# A nanobody against an ArsR-type helix-turn-helix protein

The target, an HTH arsR-type domain-containing protein from Nitrososphaera: MKGTLDSITASSKWIEQTLSSKVRIRILVFLAANRGRAFSRYKISSATNVSAKEVSKHMKILVEAKLVKTVSGGVMLYSFDEGELALLFAEFLRRCVS

The starting binder, a 123-residue nanobody: QVQLVESGGGLVQAGGSLRLSCAASGSSFVIDRSGWYRQAPGKERELVAAIESDGSINYADSVKGRFTISRDNAKNTVYLQMNSLKPEDTAVYYCNFKVFIPDGGGYERGEYWGKGTPVTVSS

Folding the sequences together gives this model.
Amino acid sequence: MKGTLDSITASSKWIEQTLSSKVRIRILVFLAANRGRAFSRYKISSATNVSAKEVSKHMKILVEAKLVKTVSGGVMLYSFDEGELALLFAEFLRRCVS
Amino acid sequence: QVQLVESGGGLVQAGGSLRLSCAASGSSFVIDRSGWYRQAPGKERELVAAIESDGSINYADSVKGRFTISRDNAKNTVYLQMNSLKPEDTAVYYCNFKVFIPDGGGYERGEYWGKGTPVTVSS
């Protein structure tokens, strides 16, 4: 009983923390629509009309939520995550907007 | 293009050690995932060890505790330290790199395989 209630509460908090910003959702949708590609914060900034500083702030949240992954090799890149949660979330988004 | 050069294979007695290396070179690219696979004659290619983009490491159960994967990002090189080798480890070992390559507007995924390096473990 308590464990089930705590799980529901945790899920609600995750949703509020991850999906509460219209700008962050716009960035997330951009990356999901471009699955299999990666972008610098500057390219994301120009593609979403969000400052690079704000992109970085939103990326911290999206990476922690496991919806976006980072790839490093002299240049920091961001890509839609390939983990199970992210793939399920991308399918959810596809069905909502298609 | 990305080119992979593997080294370090050969013949070794059971209980021995080998260290495999795989260096990636070529045009501008960013490594997403790197690892080692192996294929014994008549068998399917199987994962041995991989380093994911977040730095986490996956090993096949059959090699856990005996093999160690590592990466030198400055040299774009992945290593496989193989200790306590058994005859069952006899196979051709292939390195695999998943990368991101510039595509004009961002980066697109690419995947590359080495030609393979034979490892034979005698009893």

Residues are numbered sequentially along each chain, without an antibody numbering scheme. Every structure and binding outcome described here was predicted by computer, and none was measured.

The site lay mainly on the target's strands, around R37 to F39, K69 to S72, and L77. Initially, the binder's CDR1 set V30 against target V71 and L77, while its D32 formed a salt bridge with target K69. In CDR3, F100 rested on target R37, A38 and V71, and Y107 on target A38 and L77. The backbones of binder Y107 and R109 hydrogen-bonded to those of target A38 and G36, respectively. Binder D103 paired with target R37, and binder R109 with target E82.

## CDR2 and the charged side of the site

After S53->D in CDR2, the first candidate showed a loss in predicted affinity relative to the starting design. Serine had only grazed target K69, T70 and V71. Aspartate lay against target V71 and S72 and hydrogen-bonded to the S72 backbone, while binder V30 lost target V71. Partly burying a charge may have cost more than the new bond repaid.

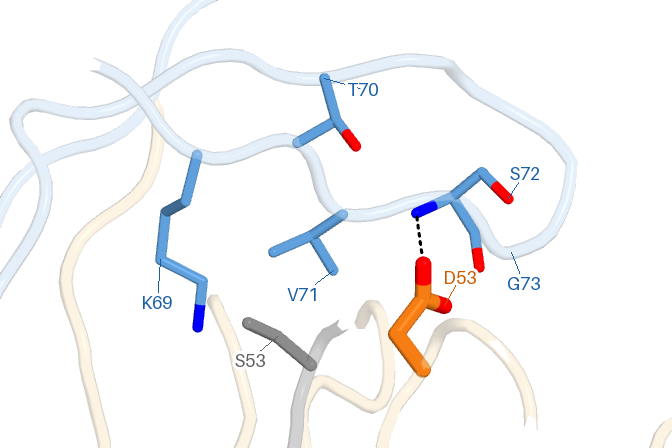
S53->D beside target K69 to G73, with the old side chain gray, the new one orange and target residues blue. Here and below, any dashes link polar atoms that lie close in one sampled model; a bond that most other predictions lack is treated as absent in the text.

The consequence of I31->T, K98->R and E108->R together was strengthened binding in the prediction, making this the best design so far. Binder K98 had held no steady contact, but arginine formed a salt bridge with target E82, despite lying near the positive target K69. Binder positions 31 and 108 stayed peripheral. Binder D103 gained a backbone hydrogen bond to target R37, and V30 lost target V71. The new salt bridge was a plausible contributor, though it was never tested alone.

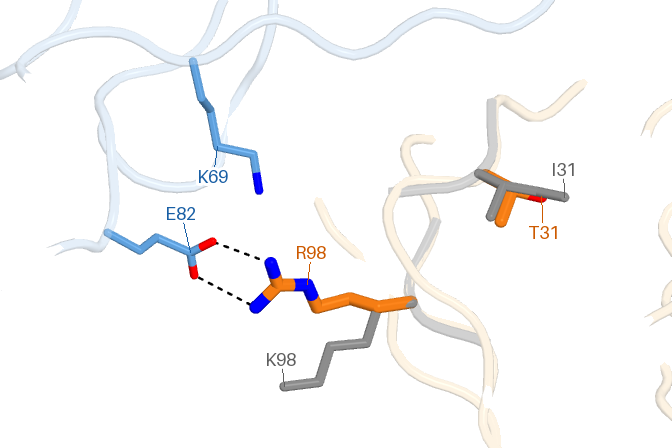
I31->T and K98->R, with target K69 and E82.

## CDR3 and the neighbouring loops on the strand surface

Carrying D32->T, S53->T and F100->L, the binder was predicted to be severely impaired relative to the best design so far. It could not be placed reliably on the target. All three original residues had touched target V71, and D32 had supplied the salt bridge to target K69, so no single replacement could be blamed.

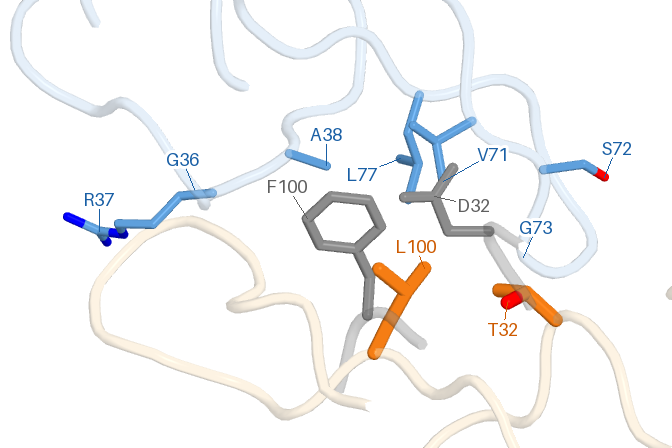
F100->L and D32->T, with target residues including R37, A38 and V71.

The next candidate combined S53->G, F100->Y and R109->K, and the computed verdict was strongly destabilizing for binding. Tyrosine and lysine kept their predecessors' contacts, but glycine gave up target V71, and binder R98 lost its salt bridge to target E82. Those losses may have mattered, as may the added tyrosine hydroxyl, but the contacts hardly explained so large a drop.

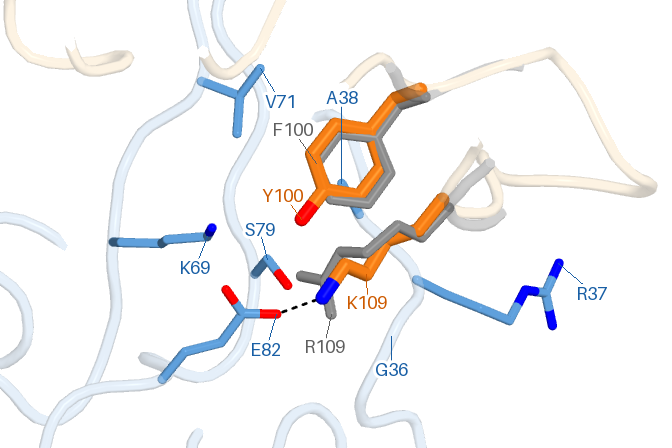
F100->Y and R109->K, with target residues including G36, R37, A38, V71 and E82.

For G110->V in CDR3, binding was expected to be stronger, and this became the best design so far. Neither residue made steady contact with the target, so the interface offered no explanation. Valine may have restricted the backbone next to binder R109 and helped hold the loop in shape.

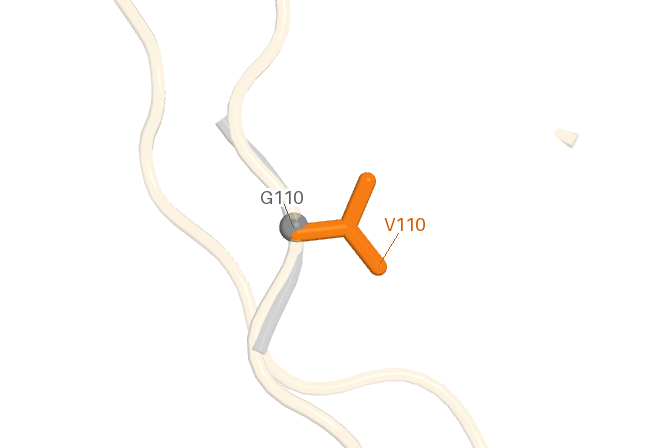
G110->V, with no target residue close enough to be drawn.

Together, S53->G, F100->A and G105->N greatly weakened predicted binding, leaving no dependable model of the complex. Binder S53 had by then been hydrogen-bonding to the target T70 backbone and touching V71, while binder G105 had only skimmed target K43. Removing both the serine side chain and the F100 ring probably stripped too much from the surface over target V71, although the asparagine could also have contributed.

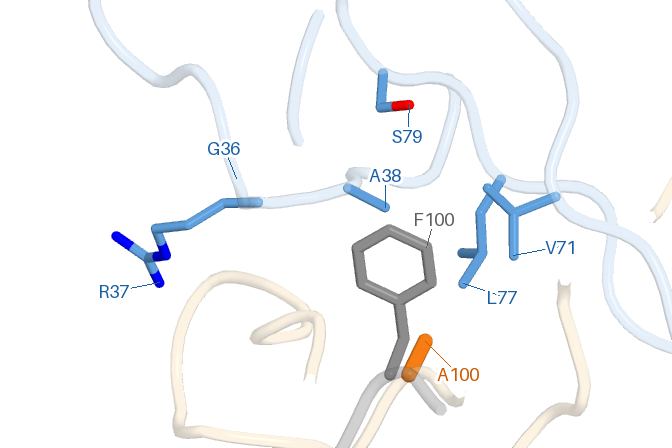
F100->A, with target residues including R37, A38, V71 and L77.

After the reversion T31->I in CDR1, the binder showed roughly equal predicted affinity to the best design so far, which kept its threonine. Both side chains merely brushed target V71, although binder V30 regained its contact there. This suggested that the earlier triple replacement owed its gain to one or both arginines.

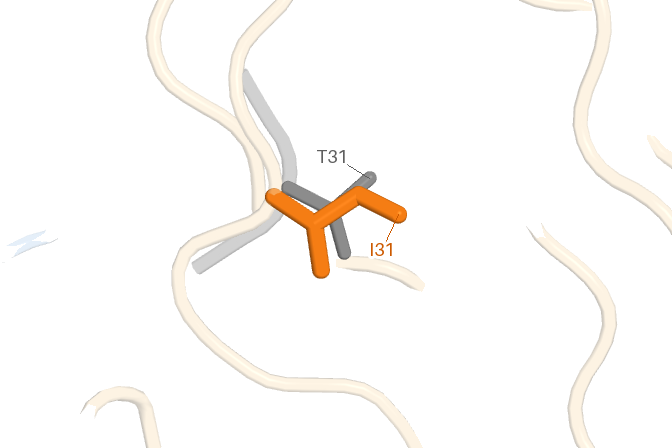
T31->I, with no target residue near enough to appear.

The modelled consequence of D32->E, G106->N and Y107->W was weakened binding. Glutamate kept the salt bridge to target K69, which binder E52 now also reached. Asparagine, replacing a glycine with little contact, hydrogen-bonded to target R37 and lay against F39. Tryptophan kept the tyrosine's contacts and added target V75. However, binder R98 lost its salt bridge to target E82. The larger side chains may have shifted the fit, so that added contact came at a net cost.

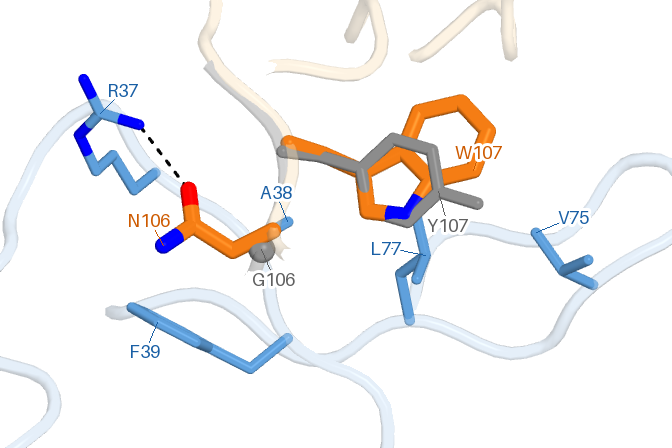
Y107->W and G106->N, with target R37, A38, F39, V75 and L77.

Carrying G105->P, the binder was essentially unchanged in predicted binding, and the replacement was not kept. Glycine had grazed target K43, and proline came only lightly against target R37, F39 and K43. This part of CDR3 apparently tolerated a rigid residue without profiting from it.

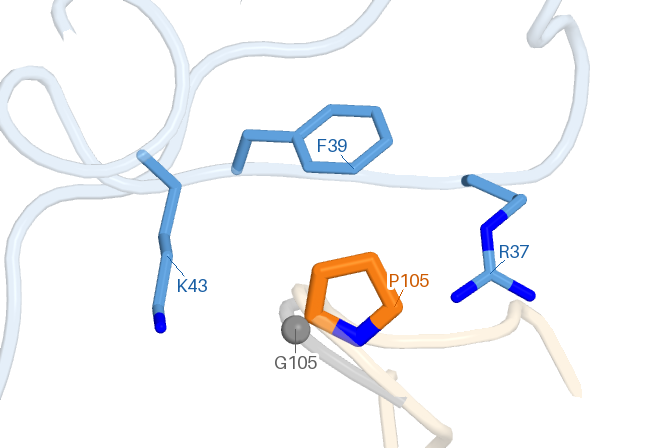
G105->P near target R37, F39 and K43.

For the candidate with F100->L, G104->P and R108->F, the computed verdict was destabilizing. Leucine retained target A38 and V71 but no longer reached R37. The previously peripheral binder positions engaged, with F108 against target R37 and P104 making a backbone hydrogen bond to target K43. Meanwhile, binder V30 moved from target L77 to G73, and binder D103 lost its backbone bond to target R37. The new contacts seemed a poor exchange for the old.

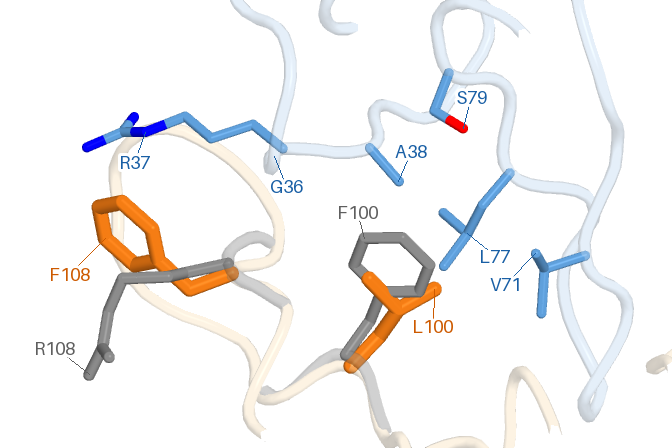
F100->L and R108->F, with target residues including G36, R37, A38 and V71.

With F100->I alone, binding was expected to be far weaker than for the best design so far, and no trustworthy arrangement emerged. The phenylalanine had spanned target R37, A38 and V71. Isoleucine is also hydrophobic, but it is shorter and branches near the backbone, so the patch probably needed the reach and flat shape of the ring.

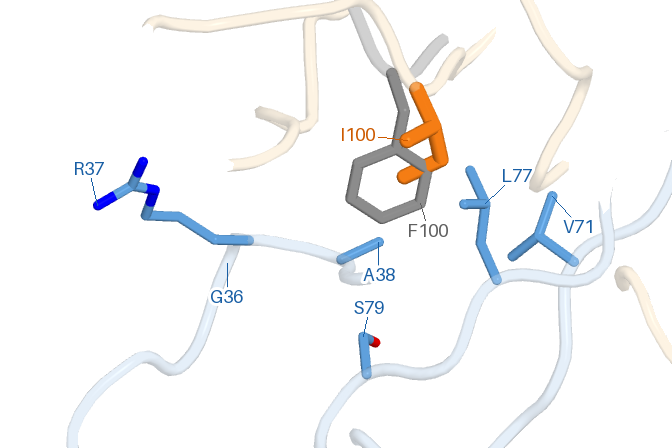
F100->I, with target residues including R37, A38 and V71.

## CDR1 and CDR2 around target V71

S53->N strengthened predicted binding and gave a new best design so far. Asparagine kept the contact with target V71 and exchanged serine's hydrogen bond to the target T70 backbone for one to the S72 backbone. Binder R109 also no longer lay close to the like-charged target K69. Aspartate had made similar contacts in the starting design yet fared worse, which suggested that this spot preferred a neutral amide to a charge.

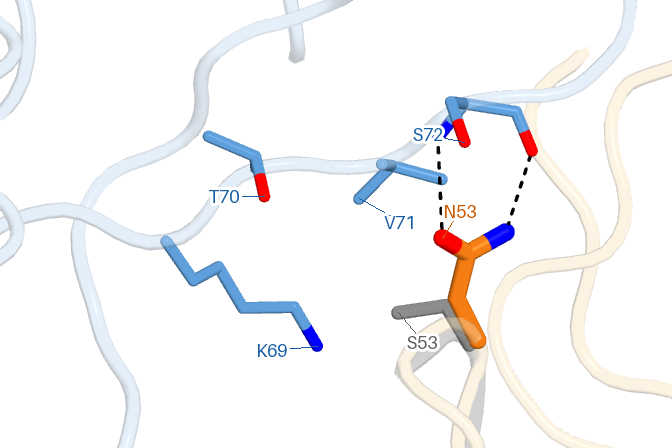
S53->N beside target K69, T70, V71 and S72.

After V30->H, the binder showed a loss in predicted affinity. Valine had rested on target L77. Histidine kept that contact, reached target G73 and hydrogen-bonded to the target V75 backbone. The contacts did not explain the loss, though the larger ring may have crowded this target loop.

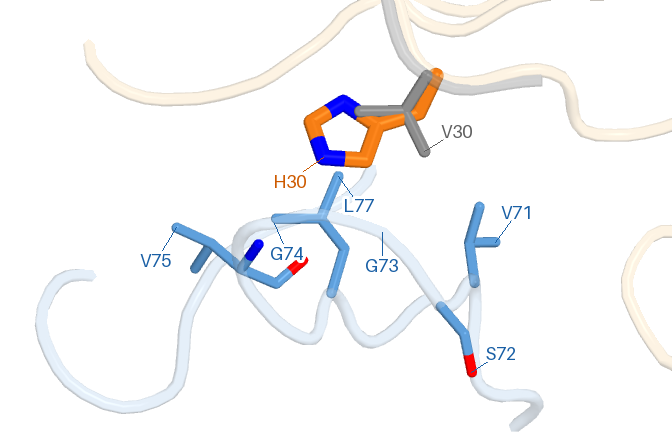
V30->H, with target residues including G73, V75 and L77.

The predicted consequence of V30->W was greatly weakened binding. Tryptophan extended valine's contact with target L77 to G73 and V75. That the bigger ring did worse than histidine fitted the idea of limited room here, even for a hydrophobic residue.

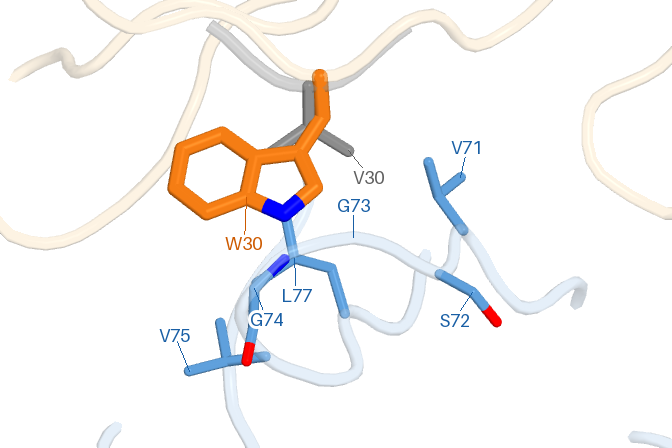
V30->W, with target residues including G73, V75 and L77.

Carrying D32->G, the binder was heavily impaired in modelled binding. Glycine lost both the salt bridge to target K69 and the contact with V71. Binder V30 also left target L77, and binder F100 left target R37. The aspartate therefore seemed to position its neighbours, a benefit outweighing its proximity to the negative target E82.

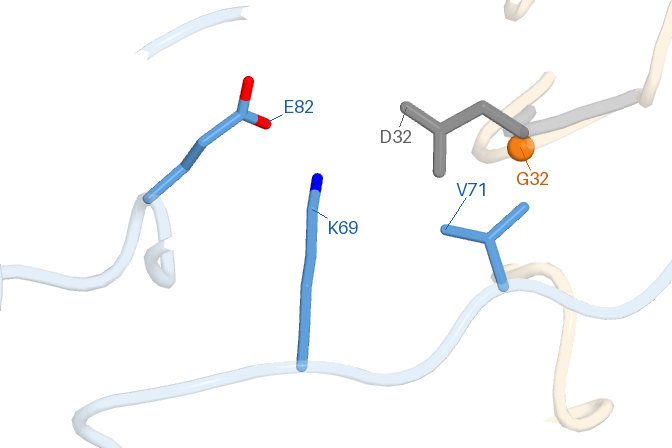
D32->G, with target K69, V71 and E82.

For D32->Y, the computed verdict was strongly destabilizing, and the binder found no credible placement. Tyrosine could not replace the charge pairing with target K69, and its bulk may have been hard to fit beside target V71.

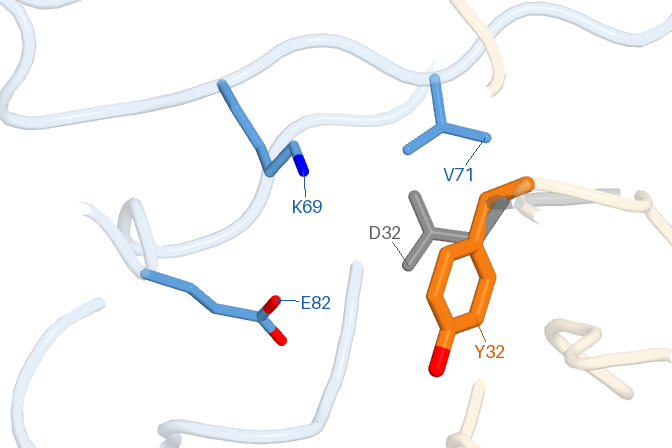
D32->Y, with target K69, V71 and E82.

## The resulting interface

The best design overall was the S53->N candidate, which also carried I31->T, K98->R, E108->R and G110->V. Its interface was confidently modelled, and its predicted binding was far better than the starting design's.

Its sequence: QVQLVESGGGLVQAGGSLRLSCAASGSSFVTDRSGWYRQAPGKERELVAAIENDGSINYADSVKGRFTISRDNAKNTVYLQMNSLKPEDTAVYYCNFRVFIPDGGGYRRVEYWGKGTPVTVSS

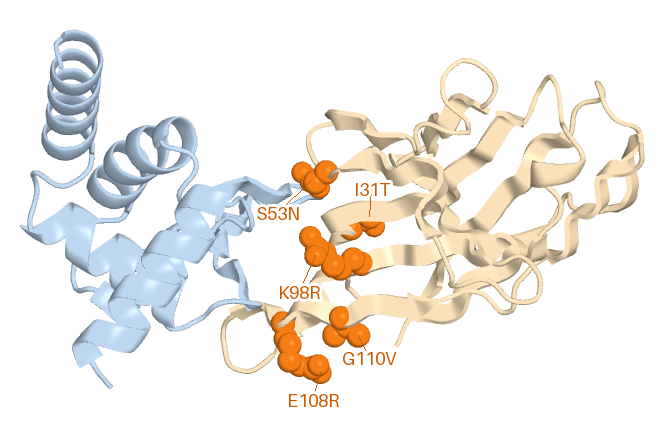
The whole final complex, with the target pale blue, the binder pale orange and side chains that differ from the start as orange spheres.

## What the target wants from a binder

The predictions favored close-fitting cover of target A38, V71 and L77, with phenylalanine at binder position 100, a compact valine at 30 and the retained tyrosine at 107. Around this patch they favored aspartate at binder position 32 for target K69, and neutral asparagine at 53 for the target S72 backbone. The best design also paired binder R98 and R109 with target E82 and binder D103 with target R37, and kept CDR3's backbone bonds to target G36 and A38, though none of these was tested in isolation. Valine was preferred to glycine at binder position 110, while positions 31 and 105 tolerated the replacements tried alone.

The predictions argued against large rings at binder position 30, a negative charge at 53, and giving up either D32 or F100. Extra contacts alone were a poor guide, since several candidates made new ones and were still predicted to bind more weakly.